# Fitting a minibinder to the acetyltransferase NatC

How does a small helical protein grip a surface rich in tyrosines? Each offers a broad ring to pack against and a hydroxyl that needs water or a hydrogen-bond partner, so shape and polarity must be solved together. That is the problem at this site on NatC, a eukaryotic N-terminal methionine N(alpha)-acetyltransferase. Every structure and binding outcome here is computed, and none is measured.

Target sequence: MSQSPITYVPYENEHQLPAIIRLIENDLSEPYSVYTYRYFIHNWPHLCFLAMDKETCVGVIICKLDPHKDRQRGYIAMLAVAKDYRKRAIGSTLVEKAVHAMKKEKADEVVLETEFTNLGALGLYQRLGFIKDKRLYRYYLNGVDAFRLKLFCRTMVKD

The starting binder, 63 residues long: QTPEEIFNGLSPEQKAAMRKFFGQLRRGGFDLDNMSEKQREKLASILQEMLEDHAKNGYFPMN

Here is the predicted structure of the unmutated complex.
């Protein structure tokens, strides 16, 4: 079966919310409520990107950009890709688009947390230049540690 | 209407559900004590949505 092309669009209006919510709800590993993700989207809609297979949303990334101490810190709150669409670089592409948008808004760094045993996520982010910043003891309610991953943003000519 | 005004008018059950929401925001790195006016407006809008969902359904649908 030939793969249909995936298109990537920013969040633009509330008509996209039901599809985003459905994708998040099908990923039961996420700790935040839908209202929490709505708050991210309402405050930073331009840092939310959807991966589309025609009219079907098959991936989403939700971010914020906010001052942290003396820096502008991007934060990836959610990255979800539908199970049947994994291994097609959709997650990597969503991260690249979000990071690009955050860099255009002068982010000094981008951070996220992931379970310390999540080798797939660790590999994805490390290939994109994220490093392990620290290990957070029993960060999740189920007692699992997290790695905080960090990307240092640099503005380079021809980069 | 400010987020504080909305919260103070809630029943004890509604307050408990909203404390969960605020806890998630804090875990996500939000400084609830130093929010910008725009962030506060968006927070109030979300709180109103939660109240509308509760009134319509008798619970908060996502929790």
């Amino acid at each position: 079966m030939s793969q249909s092309p995936i298109t990537y669009v920013p969040y633009e209006n509330e008509h996209q919310l039901p599809a985003i919510i459905r994708l998040i709800e099908n990923d039961l590993s996420e700790p935040y409520s839908v209202y929490t993700y709505r708050y991210f989207i309402h405050n930073w809609p331009h840092l939310c990107f959807l991966a589309m297979d025609k009219e079907t949303c098959v991936g989403v990334i939700i971010c914020k950009l906010d001052p942290h101490k003396d820096r502008q810190r991007g934060y990836i709150a959610m990255l979800a890709v539908a199970k049947d669409y994994r291994k097609r670089a959709i997650g990597s592409t969503l991260v690249e688009k979000a990071v690009h948008a955050m860099k255009k808004e002068k982010a000094d760094e981008v951070v996220l947390e992931t379970e310390f045993t999540n080798l797939g996520a660790l590999g994805l982010y490390q290939r994109l230049g994220f490093i392990k910043d620290k290990r957070l003891y029993r960060y999740y309610l189920n007692g699992v540690d997290a790695f905080r991953l960090k990307l240092f943003c640099r503005t380079m000519v021809k980069d | 209407q400010t987020p504080e005004e909305i919260f103070n008018g809630l029943s004890p059950e509604q307050k408990a559900a909203m404390r969960k929401f605020f806890g998630q925001l804090r875990r996500g790195g939000f400084d609830l004590d130093n929010m910008s006016e725009k962030q506060r407006e968006k927070l109030a809008s979300i709180l109103q949505e939660m109240l509308e969902d509760h009134a319509k359904n008798g619970y908060f649908p996502m929790n």

## Phe21→Leu/Lys42→Val/Phe60→Ile

What happens when aliphatic side chains replace a phenylalanine in binder helix 2, a lysine in helix 3 and a phenylalanine in the tail? Predicted binding is much stronger, and this variant becomes the current lead.

The starting binder has no reliable placement on the target. Now Leu21 rests against target Tyr35 and Thr36, Val42 against Tyr39, His42 and Asn43, and Ile60 against Tyr35. Compact nonpolar groups plausibly suit these rings, though no single change can take the credit.

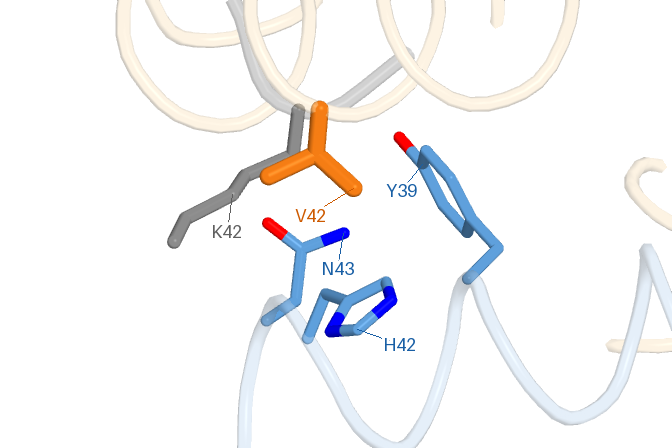
Lys42→Val, with the old side chain gray, the new one orange, and target Tyr39, His42 and Asn43 blue. The close-ups each come from a single predicted structure, whose polar contacts are dashed; a bond that most other predictions lack is treated as absent in the text.

## Gly28→Asp/Leu43→Phe/Asp53→Met

How does an aspartate in helix 2 fare alongside phenylalanine and methionine in helix 3? By the model, this variant is far less likely to bind.

In the current lead, the Gly28 backbone hydrogen-bonds to target Lys64, Leu43 touches target Tyr39, and Asp53 hydrogen-bonds to target Tyr35. The variant cannot be placed with confidence. Buried charge, crowding or the lost Asp53 bond could each be responsible.

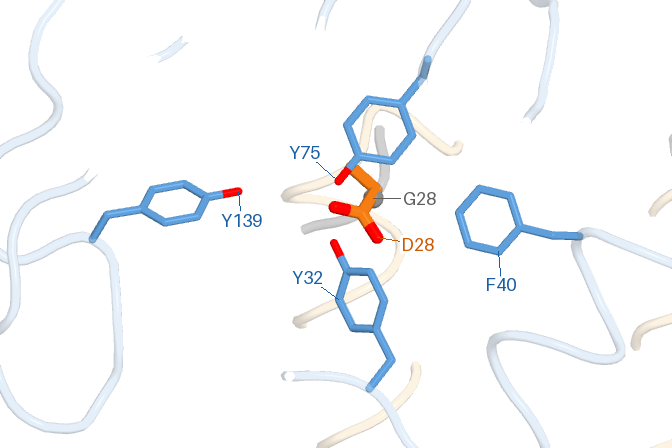
Gly28→Asp laid onto the earlier pose, near target Tyr32, Phe40, Tyr75 and Tyr139.

## Leu25→Ile

Does it matter if Leu25, in helix 2, becomes its isomer? The change is expected to hurt badly.

Leucine lies against target Tyr39, whereas isoleucine leaves no dependable complex. Branching next to the backbone may spoil the fit or make the helix less favorable.

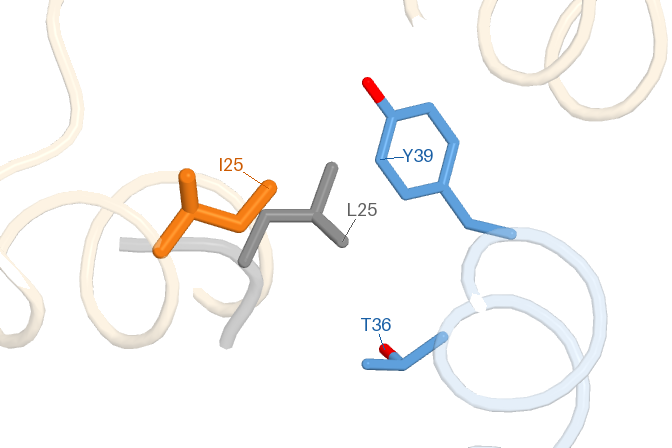
Leu25→Ile laid onto the earlier pose, beside target Thr36 and Tyr39.

## Gly28→Leu/Met50→Leu

What about leucines at position 28 in helix 2 and position 50 in helix 3? Predicted binding is weaker, so neither is kept.

Leu28 trades a backbone hydrogen bond to target Lys64 for contact with Tyr32 and Phe40, while Leu50 still meets target Tyr35. Binder Arg27 gains target Leu141, but Ile60 leaves target Tyr35 and Lys38 loses its bond to the backbone of target Asn43. The losses may outweigh the gains, and either change could cause them.

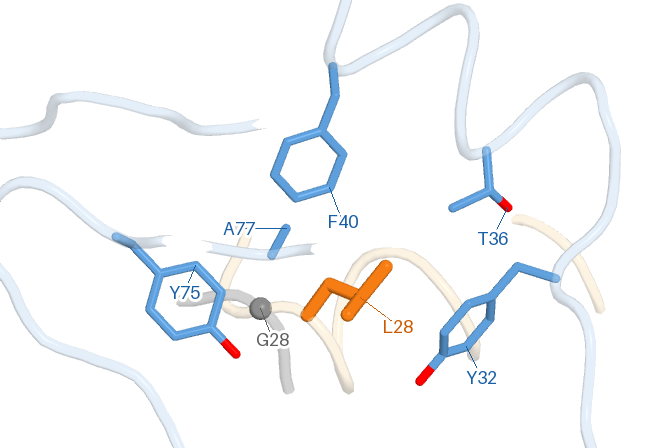
Gly28→Leu among target Tyr32, Thr36, Phe40, Tyr75 and Ala77.

## Phe30→Val

What if Phe30, in the loop after helix 2, shrinks to valine? This is expected to help, and Val30 joins the current lead.

Phenylalanine touches target Tyr39, Phe40, Trp44 and Lys64. Valine keeps only Tyr39, and binder Gly28 loses its bond to Lys64. These contacts do not explain the gain; perhaps the loop accommodates a smaller group more easily.

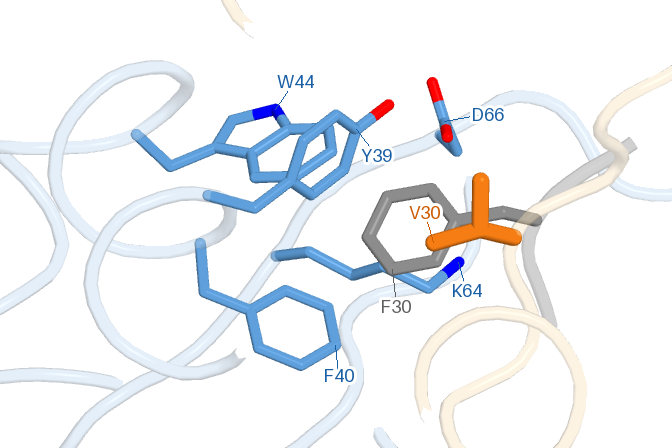
Phe30→Val near target Tyr39, Phe40, Trp44 and Lys64.

## Gly28→Leu/Pro61→Asp

How does Leu28 do in this background, paired with aspartate in the tail? The variant is more likely to bind, by the model, and both changes carry forward.

Glycine only grazes target Tyr32, Phe40 and Tyr75, while leucine nestles against those rings. Binder Val30 also gains target Lys64, and Asp61 stays at the fringe. Filling the aromatic hollow is the likely benefit, although the earlier Leu28 variant suggests that accompanying residues matter.

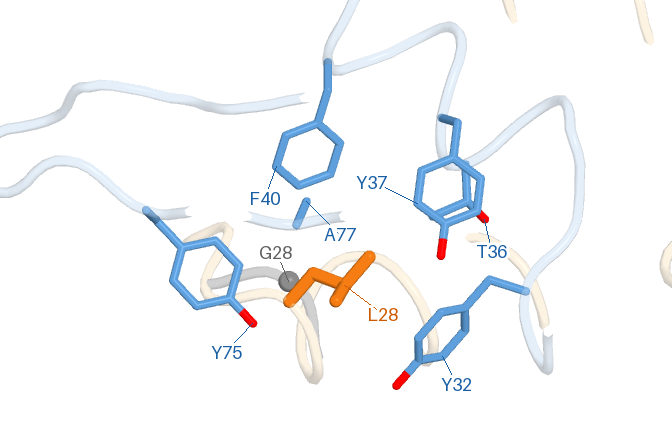
Gly28→Leu with target Tyr32, Phe40, Tyr75 and their neighbors.

## Leu28→Ile/Leu43→Ile

What follows if a leucine in each of helices 2 and 3 becomes isoleucine? Predicted binding is far weaker.

Ile28 reaches target Tyr39 and bonds to Lys64 through its backbone, but gives up Tyr75. Ile43 retains target Tyr39. Nearby, binder Leu25, Gly29 and Val30 lose contacts, and Asp61 approaches the like charge of target Glu25. Branching near the backbone may shift how the helices sit.

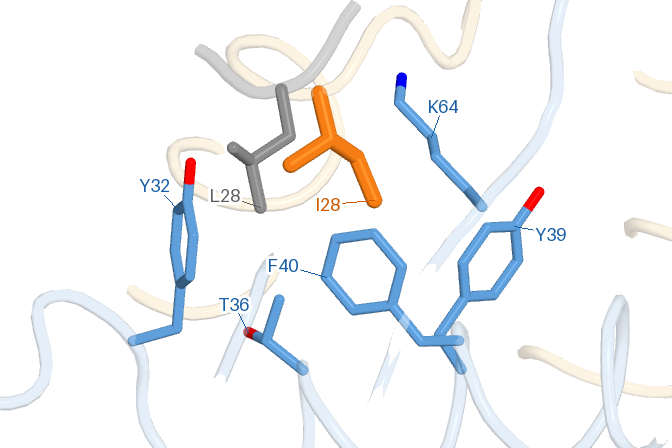
Leu28→Ile, with the old binder laid onto the new pose, near target Tyr32, Tyr39, Phe40 and Lys64.

## Gln24→Leu/Gln39→Ser

And if Gln24 in helix 2 becomes leucine while Gln39 in helix 3 becomes serine? The model makes binding much less likely.

Gln24 hydrogen-bonds to target Ser33 and Thr36 and lies against Tyr32; leucine loses those bonds and the ring contact. Ser39 bonds to target Asn43 in place of the Asp66 that glutamine reaches. Binder Leu28 and Ile60 also lose packing, which new contacts elsewhere apparently cannot offset.

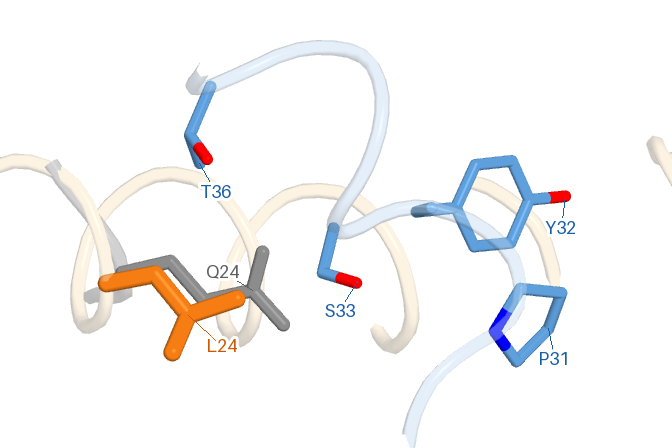
Gln24→Leu beside target Pro31, Tyr32, Ser33 and Thr36.

## Gly29→Pro/Val30→Leu/Leu43→Lys

What do proline and leucine in the loop do, together with lysine in helix 3? They are expected to hurt severely, and no convincing complex forms.

In the current lead, the Gly29 backbone bonds to target Lys64, while Val30 and Leu43 meet target Tyr39. Proline may distort the loop, leucine may crowd it, and lysine brings charge to a nonpolar contact.

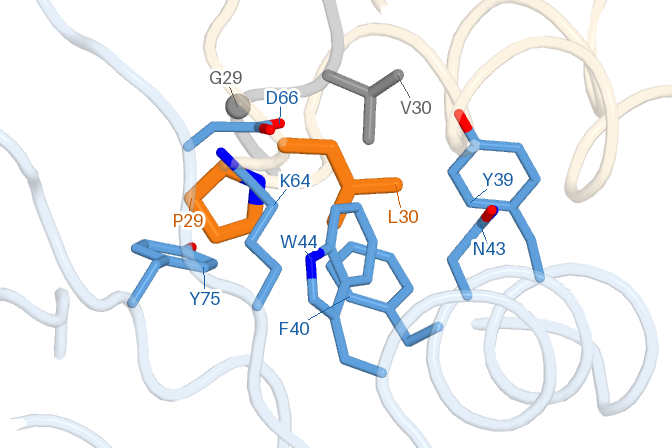
Gly29→Pro/Val30→Leu laid onto the earlier pose, near target Tyr39, Phe40 and Lys64.

## Leu21→Arg

How does arginine compare with Leu21 in helix 2? Predicted binding weakens sharply.

Leucine covers target Tyr35 and Thr36, but arginine merely brushes Ser33 and Thr36. Binder Gln24 loses a bond to Ser33, and Ile60 slips off Tyr35. Since this change comes alone, it argues for nonpolar packing at position 21.

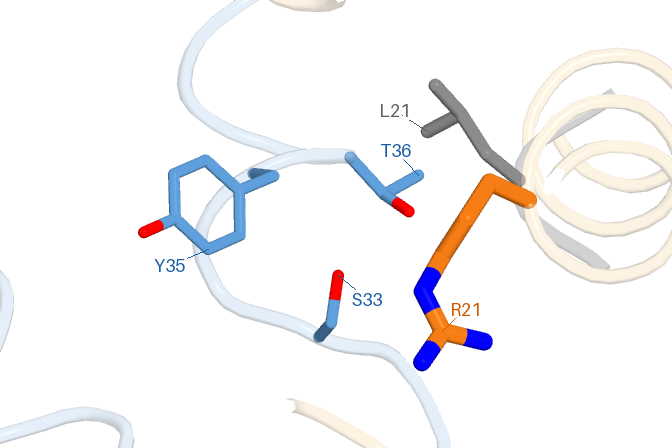
Leu21→Arg beside target Ser33, Tyr35 and Thr36.

## Gln24→Tyr/Lys38→Gln/Ile60→Thr

What of tyrosine in helix 2, glutamine in helix 3 and threonine in the tail? This variant is far less likely to bind, by the model.

Tyr24 touches target Glu30 and Thr36 without glutamine's hydrogen bonds, and Thr60 lets go of target Tyr35. Binder position 38 is marginal before and after, making the other changes likelier causes.

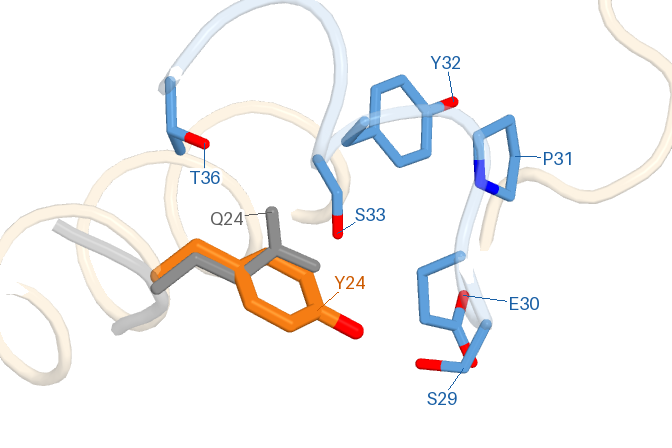
Gln24→Tyr near target Glu30, Tyr32, Ser33 and Thr36.

## Leu10→Ala/Arg19→Glu/Asp61→Pro

What comes of alanine in the first loop, glutamate in helix 2 and proline back in the tail? Predicted binding is stronger, and this becomes the current lead.

Binder positions 10 and 19 make no lasting target contact in either form, and Pro61 only skims target Tyr35. The contacts leave this gain unexplained.

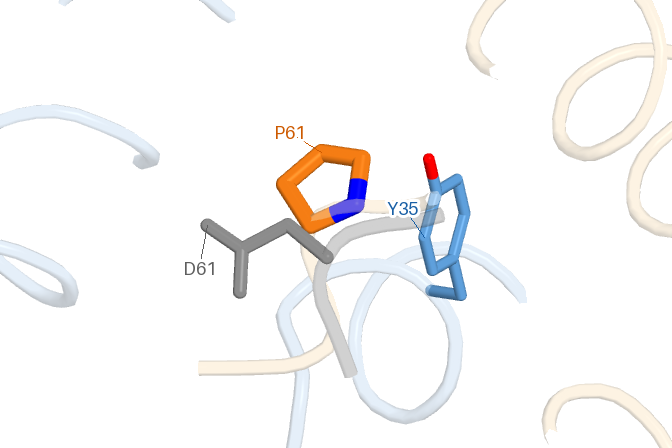
Asp61→Pro near target Tyr35.

## Pro61→Asn

Does asparagine at this tail position make a difference? Predicted binding is about the same, so proline stays.

Asn61 hardly reaches target Ser33 and Tyr35, and proline is similarly peripheral, so little seems to be at stake.

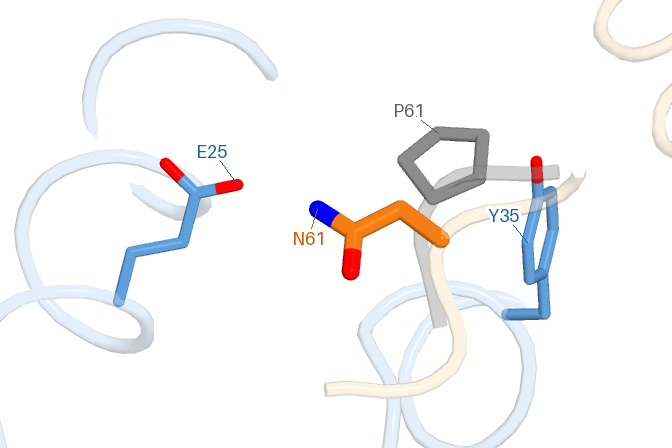
Pro61→Asn with target Glu25 and Tyr35.

## Gln24→Ile/Val30→Tyr/Gln39→Ser

Suppose the helical glutamines become isoleucine and serine, and the loop valine tyrosine: what then? The combination is expected to hurt greatly.

No trustworthy placement remains. The changes remove the side chains that bond to target Ser33, Thr36 and Asp66, and return a ring to binder position 30, where valine outperforms phenylalanine. Their separate costs are unknown.

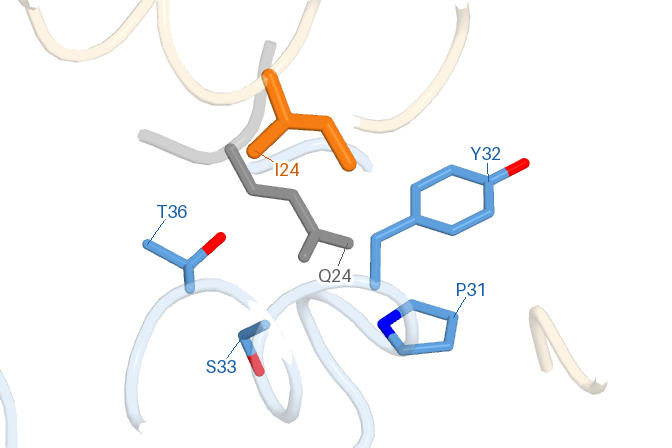
Gln24→Ile beside target Pro31, Tyr32, Ser33 and Thr36.

## Gln24→Tyr/Gln39→Ile

How do tyrosine and isoleucine serve in place of those glutamines? Binding is less likely, by the model.

Tyr24 lies against target Tyr32, Ser33 and Thr36, and Ile39 against target Tyr39, Asn43 and Trp44, but neither keeps the hydrogen bonds. Binder Arg27, Leu28 and Val42 also lose contacts, suggesting that the new shapes disturb their neighbors.

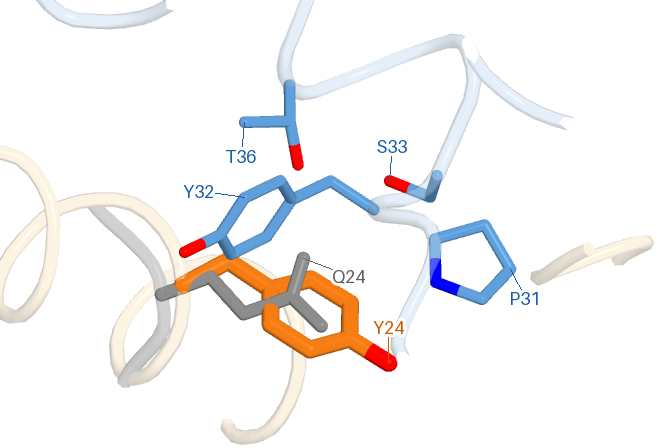
Gln24→Tyr with target Pro31, Tyr32, Ser33 and Thr36.

## Leu25→Asp/Gln39→Leu/Met50→Gln

What if helical positions 25 and 50 turn polar while 39 turns nonpolar? Predicted binding is much weaker, with no settled complex.

In the current lead, Leu25 sits against target Thr36 and Tyr39, Met50 covers target Tyr35, and Gln39 bonds to target Asp66. A carboxylate at position 25 is a plausible culprit, since even isoleucine fares poorly there, but it is not tested alone.

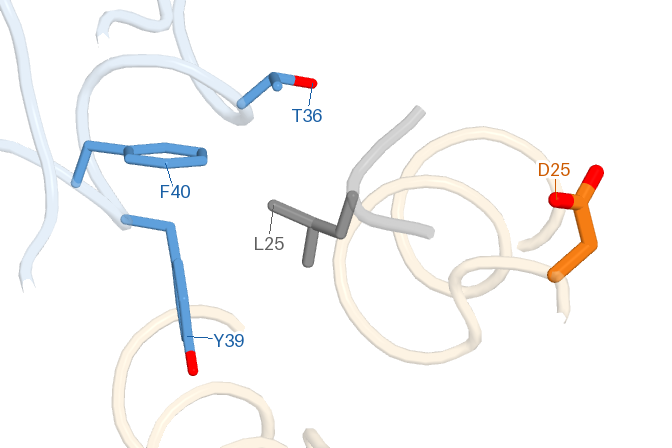
Leu25→Asp laid onto the earlier pose, near target Thr36, Tyr39 and Phe40.

## Glu19→Leu/Pro61→Asp

What is the effect of leucine in helix 2 with aspartate in the tail? The variant is about as likely to bind, by the model, and the current lead stands.

Binder position 19 stays off the target, and Asp61 only grazes target Ser33 and Tyr35. Both positions appear tolerant.

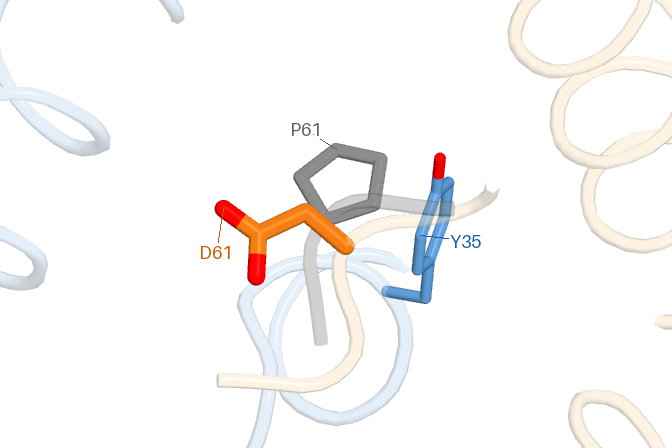
Pro61→Asp near target Tyr35.

## Gln24→Met

How does methionine compare with Gln24 in helix 2? It is expected to make little difference, and glutamine is retained.

Met24 fits against target Tyr32, Ser33 and Thr36 without glutamine's hydrogen bonds. Those bonds therefore seem replaceable, perhaps because methionine shares glutamine's flexibility and reach.

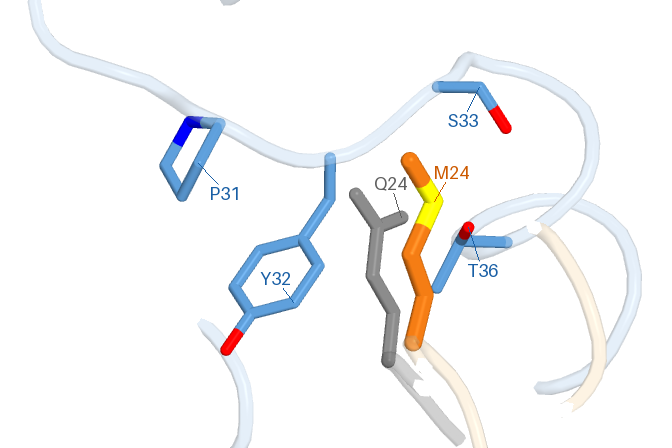
Gln24→Met beside target Pro31, Tyr32, Ser33 and Thr36.

## The resulting binder and what NatC favors

The best design overall carries Leu10→Ala/Arg19→Glu/Phe21→Leu/Gly28→Leu/Phe30→Val/Lys42→Val/Phe60→Ile. Its interface is modelled with confidence, and its predicted binding is far stronger than the starting binder's.

Its sequence: QTPEEIFNGASPEQKAAMEKLFGQLRRLGVDLDNMSEKQREVLASILQEMLEDHAKNGYIPMN

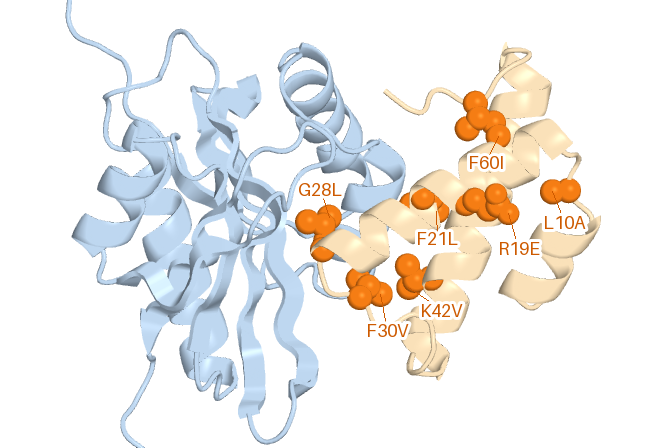
The whole complex, with the target pale blue, the binder pale orange and side chains that differ from the start as orange spheres.

The predictions favor aliphatic side chains around the target's rings. Binder Leu21, Ile46, Met50, Ile60 and Met62 gather at target Tyr35, while binder Leu25, Val30, Met35, Val42 and Leu43 surround target Tyr39. Leu28 fills the hollow formed by target Tyr32, Phe40, Tyr75 and Ala77. The clearest evidence, from single changes, supports leucine at 21 and 25 and a compact valine at 30.

Polar contacts border this core: the binder's Arg27 and Gly29 bond to target Tyr139 and Lys64, and its Gln39, Glu49 and Asp53 pair with target Asp66, Arg38 and Tyr35. Binder position 24 accepts glutamine or methionine, and position 61 is permissive.

The predictions disfavor arginine at 21, isoleucine at 25 and a ring at 30. Less directly, the combined changes warn against charge or isoleucine at 28 and 43, aspartate at 25, proline at 29, branched aliphatic or aromatic groups at 24, and replacing Gln39.